# Editing a minibinder against a PTS EIIA protein

The target is the ascorbate-specific PTS system EIIA component from Anaerolineales.

Target sequence: MLSKYLSPQAILLQVPVKDWKEAVEMGGALLVDTGKCEPRYVDAMVRAVQDLGPYMVLAPGLSLAHARPEDGALQVGMSIVSLSTPVDFGSEANDPVQLVISFCGIDHSSHIEMLKSLAEFLVVEENQNLLKSSNSIEEILKAFQ

Starting binder: SLIKEFKELKKEFDELVKKFSPEEVKEIIKIYKKFVGEEPDSKEIKSQIQVLKGLIQQLRFLQ

The predicted pose of the binder on its target:
């Protein structure tokens, strides 16, 4: 149940960023500020994109940013950043990205469970569209219930 | 061809999934179906390949 892992303080909507790195760092900072991970987890997310390419861009316009639990995850958590100006992650098929969801799991099992739960939520097109376009944190929180 | 590349990646994915527990496999297969789909689709094939490559890398990180 995703709602217990998302607080209002971990949601930023319609944010202007210059590039994918700024977008990932912003989503990661929300996880740090809400006590879900250490700053090095954010560094690991950025390094993963640099080293492996845009592996977290799983659908047109959508990124699920994450690193390994051992990279500094403290609690299971997630953050949502929607972008006023979409940015390229380098995904030829799925760029530009306008929605960056970041998450962490504290171990192997919670990481896979979080990814699965997010996948189940995001396959519903209305949910994707809501996250991409809403200006209401309350509306976002209600969608995860 | 892109379809051939997809099928080779699918084979790699299937072999990798065998290294996970039965409970984890159930969750991984649900993710695969939702983001990649089970069959190559000429209109979506480039996206399917990219997402499948990403999923493989995520699973390798967990090994």
């Amino acid at each position: 149940m995703l709602s217990k892992y998302l607080s209002p303080q971990a949601i930023l909507l319609q944010v202007p960023v210059k590039d994918w790195k700024e977008a990932v760092e912003m989503g990661g900072a929300l996880l740090v500020d809400t006590g879900k991970c250490e700053p090095r987890y954010v560094d690991a997310m950025v390094r993963a994109v640099q080293d492996l390419g845009p592996y977290m861009v799983l659908a047109p316009g959508l990124s699920l940013a994450h690193a390994r639990p051992e990279d500094g995850a403290l609690q299971v958590g997630m953050s949502i950043v929607s972008l006023s100006t979409p940015v390229d992650f380098g995904s030829e098929a799925n760029d530009p990205v306008q929605l960056v969801i970041s998450f962490c799991g504290i171990d192997h099992s919670s990481h896979i469970e979080m990814l699965k739960s997010l996948a189940e939520f995001l396959v519903v097109e209305e949910n994707q569209n809501l996250l991409k376009s809403s200006n209401s944190i309350e509306e976002i929180l209600k969608a995860f219930q | 061809s892109l379809i051939k590349e997809f099928k080779e990646l699918k084979k790699e994915f299937d072999e990798l999934v065998k290294k996970f527990s039965p409970e984890e496999v159930k969750e991984i297969i649900k993710i695969y179906k939702k983001f990649v789909g089970e069959e190559p689709d000429s209109k979506e094939i480039k996206s399917q390949i990219q997402v499948l490559k990403g999923l493989i890398q995520q699973l390798r990180f967990l090994q």

Structures and outcomes here are computed, not measured: each effect reflects how a predicted interface scores.

## 1. F61Y

The starting binder is our first reference, the design to beat. Its Phe61 rests against target Leu52 and Arg68. What does adding a hydroxyl do?

Result: The candidate ranks worse. It cannot be placed reliably on the target, so contacts offer no explanation.

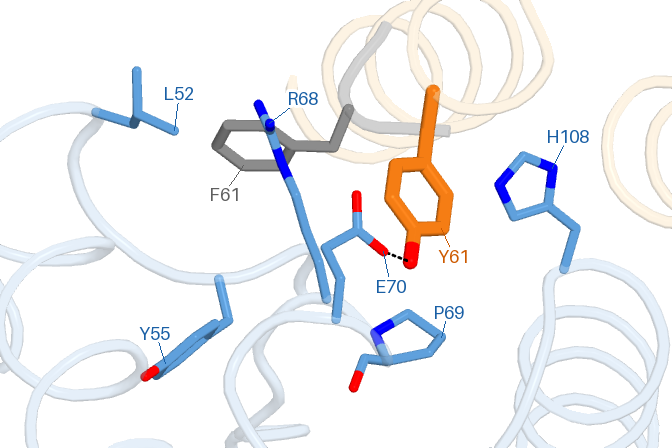
F61Y near target Leu52, Tyr55 and Arg68, with the old side chain gray, the new one orange and target residues blue. The close-ups each come from a single predicted structure, whose polar contacts are dashed; the text follows the consensus of the predictions, so the two can differ.

## 2. Q58F

Binder Gln58, in helix 3, touches target Tyr55 and His66. How does an aromatic ring compare?

Result: The ranking is about level, and the reference stays. Phe58 reaches target Leu115 instead and the binder shifts, perhaps trading contacts evenly.

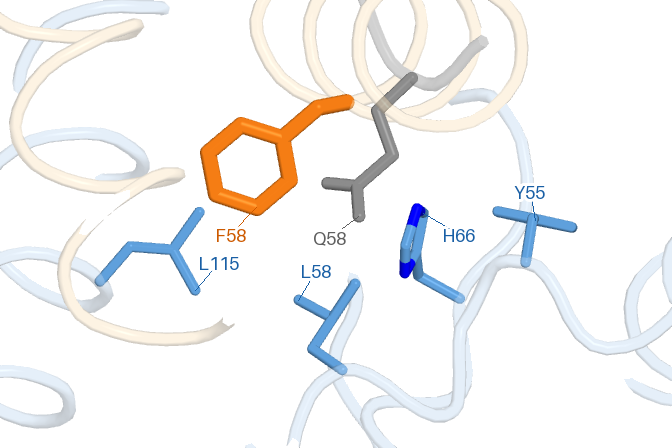
Q58F with target Tyr55, His66 and Leu115.

## 3. F61Y, L62A

Binder Phe61 meets target Leu52 and Arg68, while binder Leu62 contacts target His108, His111 and Ile112. What if one grows and the other shrinks?

Result: This is a poorer predicted binder, with uncertain placement. F61Y alone also loses, so the effect of L62A is unknown.

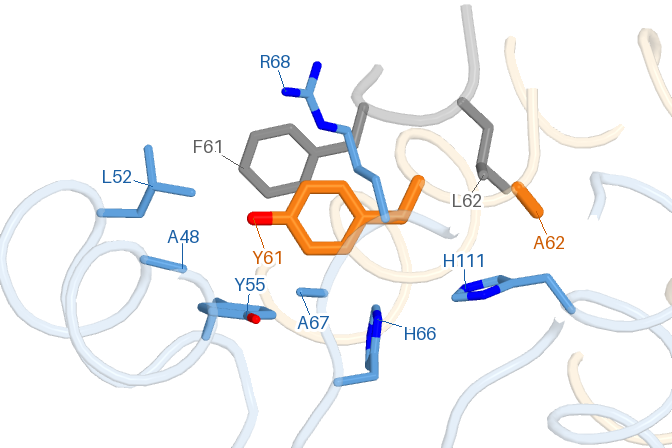
F61Y and L62A near target Leu52, Arg68 and His111.

## 4. E27R, Q50N

Binder Glu27, in helix 2, lies between target Glu113 and Lys116; binder Gln50 grazes the target's Ser91–Asn94 loop. What follows from reversing the charge and shortening the amide?

Result: The candidate is inferior by the score, and no dependable pose emerges. Arg27 might repel target Lys116, but neither edit is isolated.

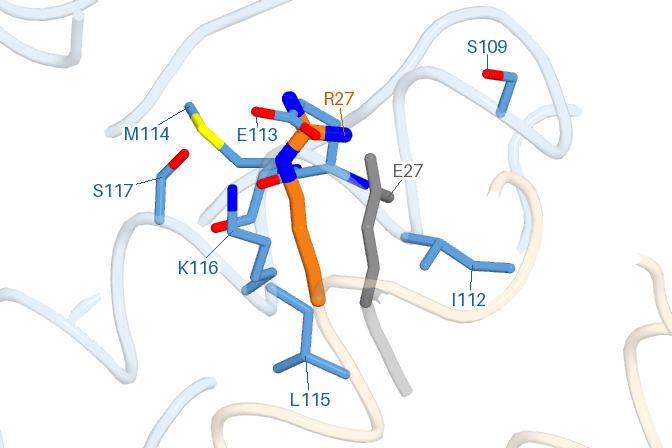
E27R laid onto the earlier pose, near target Glu113 and Lys116.

## 5. K30E, Q50E

Binder Lys30 sits against the similarly charged target Lys116, and binder Gln50 only brushes the target's Ser91 loop. How do two acids fare?

Result: The candidate ranks better and becomes the reference. Glu30 forms a salt bridge with target Lys116, though it also nears target Glu120. Glu50 hydrogen-bonds to target Ser91 and the backbone of Glu92 and Ala93. Relieving repulsion and anchoring the loop could both contribute.

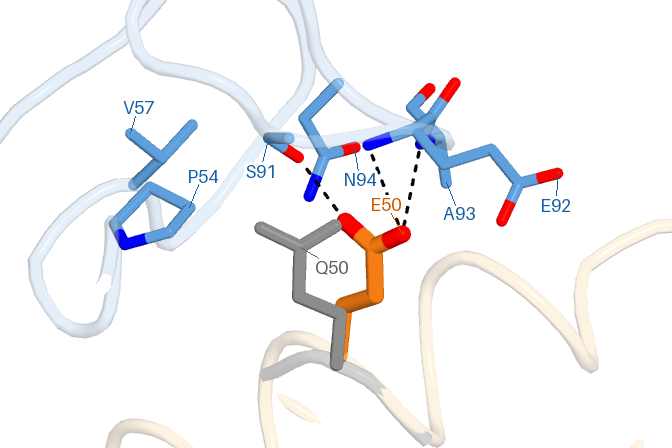
Q50E with target Ser91, Glu92 and Ala93.

## 6. E27D, K34L, F61N

Binder Glu27 touches target Ile112 and Lys116; binder Lys34 lies along target Ala119, Glu120 and Val123; binder Phe61 meets target Leu52, Tyr55, His66 and Arg68. What do three smaller residues change?

Result: This is expected to be a stronger binder, and all three edits carry forward. Asp27 makes a salt bridge with target Lys116, Leu34 covers the same partly nonpolar patch as the lysine, and Asn61 hydrogen-bonds to target Tyr55. The credit cannot be divided.

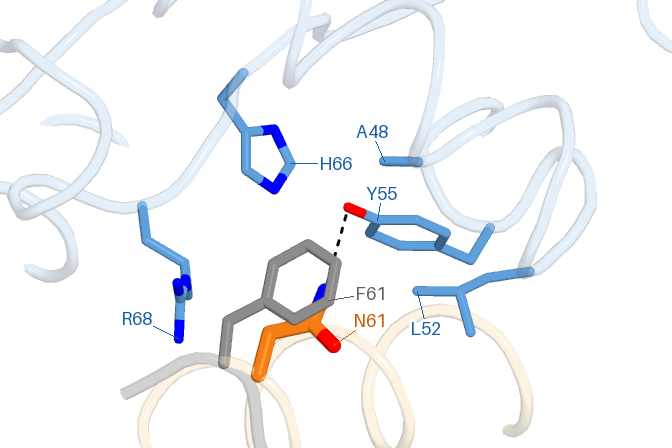
F61N with target Leu52, Tyr55 and Arg68.

## 7. I28H, Q57K, N61F

Binder Ile28 contacts target Ile112, binder Gln57 contacts target Leu52 and Tyr55, and binder Asn61 bonds to that tyrosine. What happens when all three change?

Result: The candidate ranks far worse. The pose moves, His28 finds no lasting partner, and Lys57 and Phe61 contact only target Leu52. Binder Phe20 and Glu24 also leave target Ile112, so uncovering that residue may be costly.

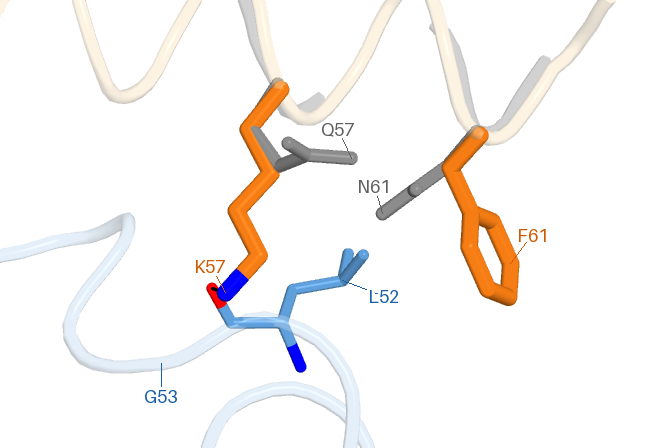
Q57K and N61F near target Leu52 and Gly53, with the old binder laid onto the new pose.

## 8. K43D, N61F, L62M

Binder Lys43, in a loop, has no stable target partner. Binder Asn61 bonds to target Tyr55, and binder Leu62 touches target His108, His111 and Ile112. How do an acid and two hydrophobic replacements compare?

Result: They give a poorer predicted binder. Asp43 remains unengaged and Met62 keeps the leucine's contacts. Phe61 touches more of the target but gives up the hydrogen bond, which only tentatively explains the loss.

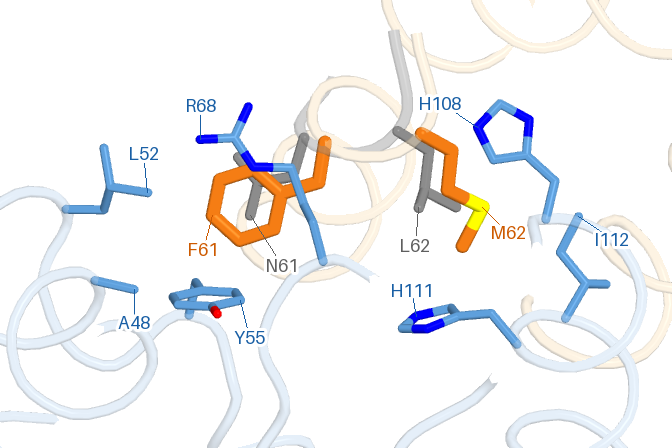
L62M and N61F with target Tyr55, Arg68, His108 and Ile112.

## 9. E50Q, Q58G, N61V

Binder Glu50, Gln58 and Asn61 hydrogen-bond to the target's Ser91 loop, His66 and Tyr55, respectively. How much depends on these side chains?

Result: The score hardly moves, and the reference stays. Gln50 still touches the loop, Gly58 skims target Tyr55, and Val61 meets target Arg68. All those hydrogen bonds vanish, so the contacts do not explain the tie.

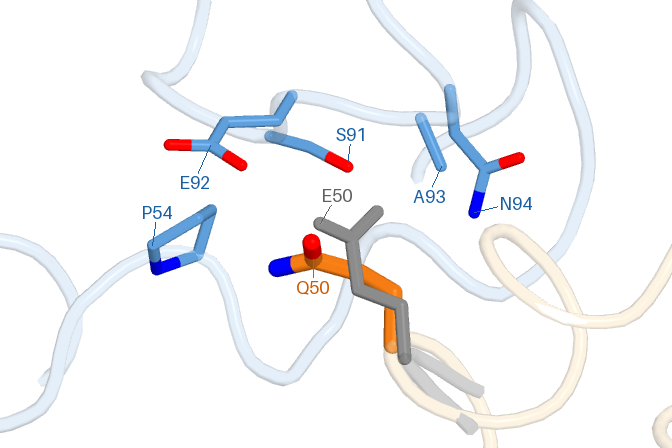
E50Q with target Ser91, Glu92 and Ala93.

## 10. Q58Y

Binder Gln58 lies against target Tyr55 and hydrogen-bonds to target His66. What does tyrosine do here?

Result: The candidate is far superior by the score and becomes the reference. Tyr58 nestles among target His66, His111, Ile112 and Leu115, hydrogen-bonding to the side chain and backbone of His111. Phenylalanine only tied, suggesting that the hydroxyl matters, although that comparison used an earlier reference.

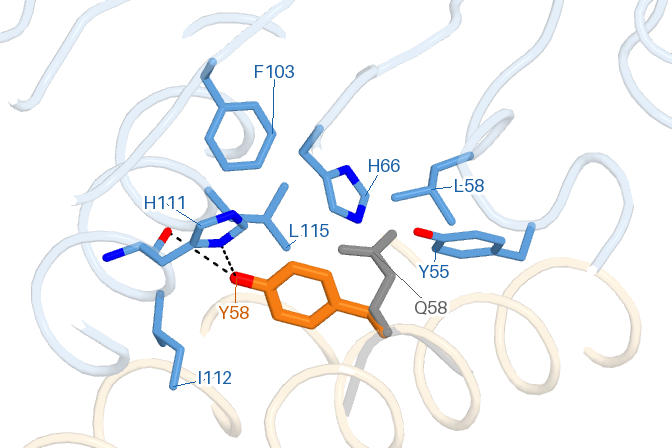
Q58Y with target His66, His111, Ile112 and Leu115.

## 11. E30D, F35Y, L62D

Binder Glu30 touches target Lys116; binder Phe35 touches target Leu58, Leu64 and Ala119; binder Leu62 touches target His108 and Ile112. What do a shorter acid and two more polar residues bring?

Result: The candidate is expected to be a much weaker binder. In a shifted pose, Asp30 pairs with target Lys116, Tyr35 bonds to the target backbone at Ala119 and Val123, and Asp62 bonds to target His111. But Tyr35 leaves target Leu64 and Asp62 leaves target Ile112; the new bonds probably cannot repay the lost packing.

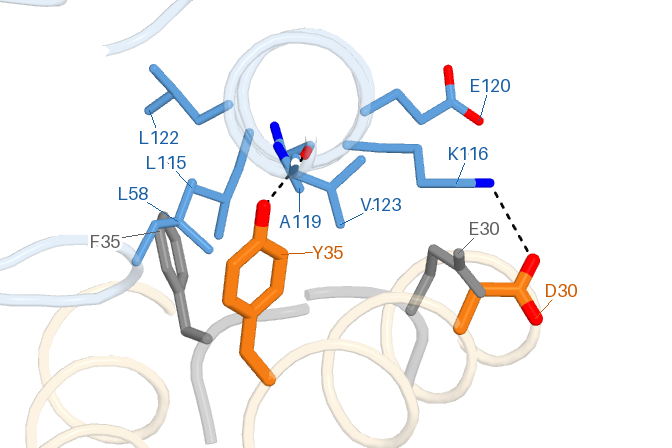
F35Y and E30D with target Leu58, Lys116, Ala119 and Val123.

## 12. L34K, L55Q, Y58N

Binder Leu34 covers target Ala119 and Val123, binder Leu55 meets target Leu58, and binder Tyr58 bonds to target His111. What if all three become more polar?

Result: The candidate ranks far worse and has no trustworthy pose. Stripping nonpolar surface and the tyrosine's fit together is a plausible cause.

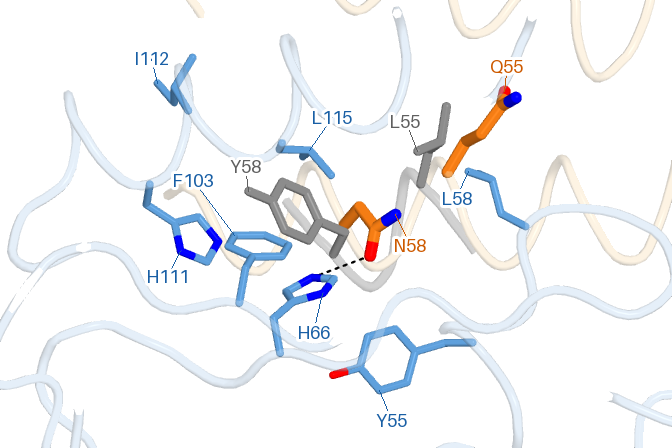
Y58N and L55Q near target Leu58, His111 and Leu115.

## 13. F35T, G54Y

Binder Phe35 contacts target Leu58, Leu64 and Ala119, while binder Gly54 scarcely reaches target Tyr55 and Leu58. What happens if the ring moves from helix 2 to helix 3?

Result: The two designs score about alike, so the reference stands. Thr35 makes little contact, but Tyr54 spreads over target Tyr55, Met56, Leu58, Leu64 and Leu115 and bonds to the Leu64 backbone. One ring may substitute for the other.

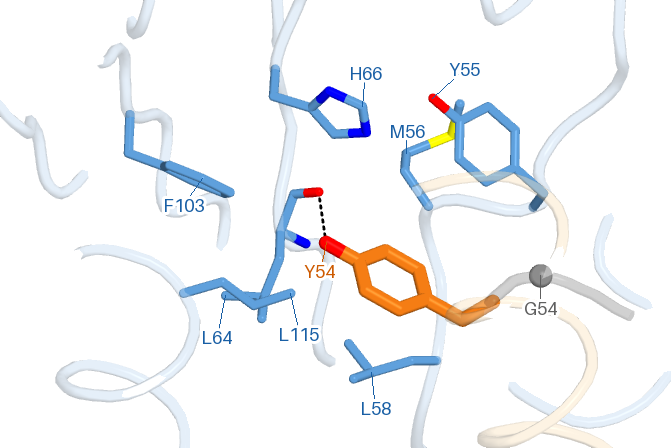
G54Y with target Tyr55, Met56, Leu58, Leu64 and Leu115.

## 14. I31L, L34I

Binder Ile31 touches target Leu115 and Lys116, and binder Leu34 touches target Ala119, Glu120 and Val123. Does side-chain branching matter?

Result: The ranking is essentially unchanged, as is the reference. Both replacements keep the same partners, suggesting that size and hydrophobicity count more than exact shape.

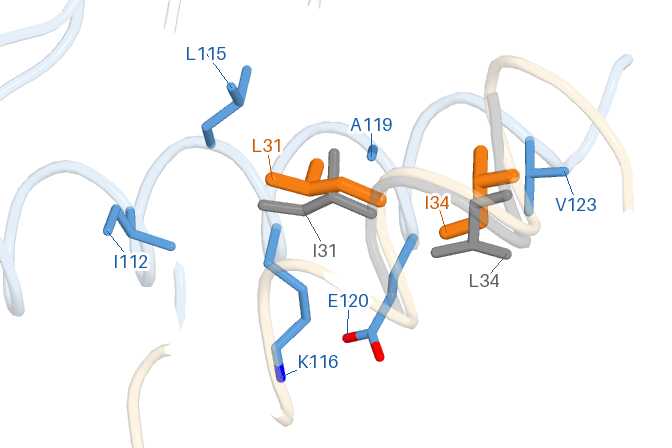
L34I and I31L with target Leu115, Lys116, Ala119 and Val123.

## 15. I31W, Y58I, N61K

Binder Ile31 sits against target Leu115 and Lys116; binder Tyr58 and Asn61 bond to target His111 and Tyr55, respectively. How do tryptophan, isoleucine and lysine fit?

Result: The candidate is far inferior by the score, with no reliable placement. Crowding by Trp31, removal of the tyrosine, or Lys61 repelling target Arg68 could each contribute.

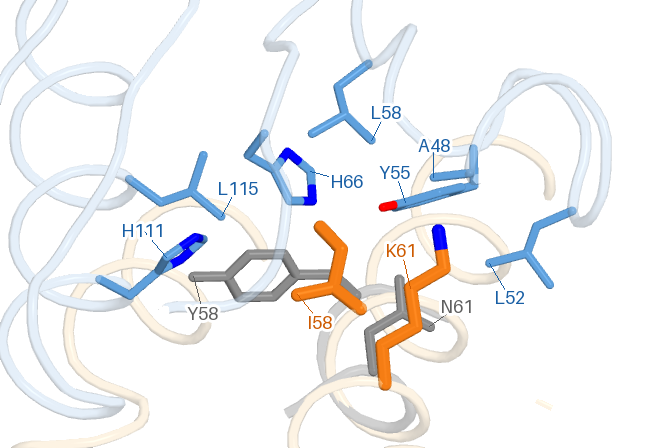
Y58I and N61K laid onto the earlier pose, near target Tyr55, His66 and His111.

## 16. I31Q, F35I

Binder Ile31 and Phe35 together cover target Leu58, Leu64, Leu115, Lys116 and Ala119. What do an amide and a smaller hydrophobe do?

Result: They yield a much poorer predicted binder whose position is uncertain. Coverage of the leucine patch probably suffers, with no Tyr54 to compensate.

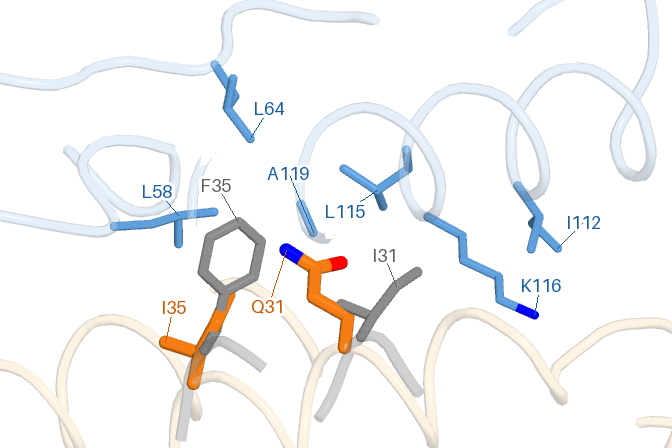
F35I and I31Q near target Leu58, Leu64 and Leu115.

## 17. E50L

Binder Glu50 hydrogen-bonds to target Ser91 and the backbone of Glu92 and Ala93. How does leucine compare?

Result: The candidate ranks far worse. Leu50 touches target Glu92 and Ala93 without hydrogen bonds, and binder Tyr58 loses its bond to the target His111 backbone. Since Gln50 also lacks those loop bonds yet ties in candidate 9, the trouble may be placing a greasy group against a polar loop.

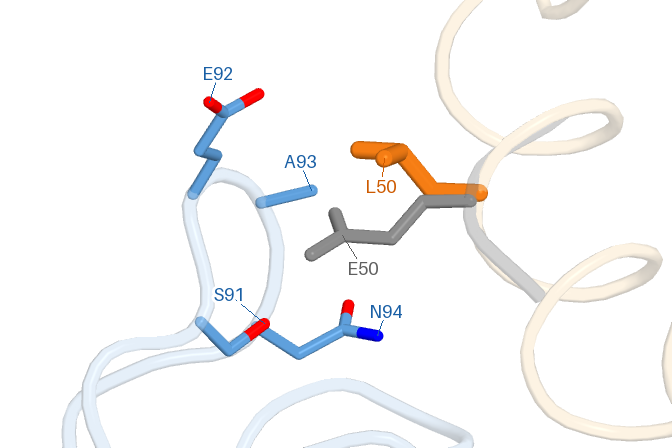
E50L with target Ser91, Glu92, Ala93 and Asn94.

## What the target wants

Candidate 10 is the best overall. It carries E27D, K30E, K34L, Q50E, Q58Y and F61N, ranks far better than the start, and has a confidently predicted interface.

Final binder: SLIKEFKELKKEFDELVKKFSPEEVKDIIEIYKLFVGEEPDSKEIKSQIEVLKGLIQYLRNLQ

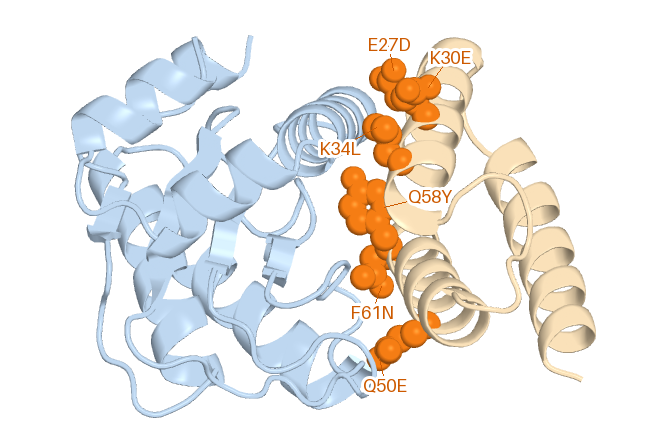
The final complex, with the target pale blue, the binder pale orange and side chains that differ from the start as orange spheres.

The predictions most clearly favor tyrosine at binder position 58, reaching target His111, and a polar residue such as glutamate at 50, facing the target's Ser91 loop. Single edits support both.

Combined edits give looser guidance. They favor acids at binder 27 and 30 near target Lys116, leucine or isoleucine at 31 and 34, and a small neutral residue at 61. Target Leu58 and Leu64 appear to want an aromatic cover, from binder Phe35 or alternatively Tyr54, while binder Phe20, Ile28 and Leu62 shield target Ile112.

The predictions disfavor leucine at binder 50 and, in the starting design, tyrosine at 61. More tentatively, they argue against positive charge near target Lys116 and polar replacements that uncover the target's hydrophobic surface.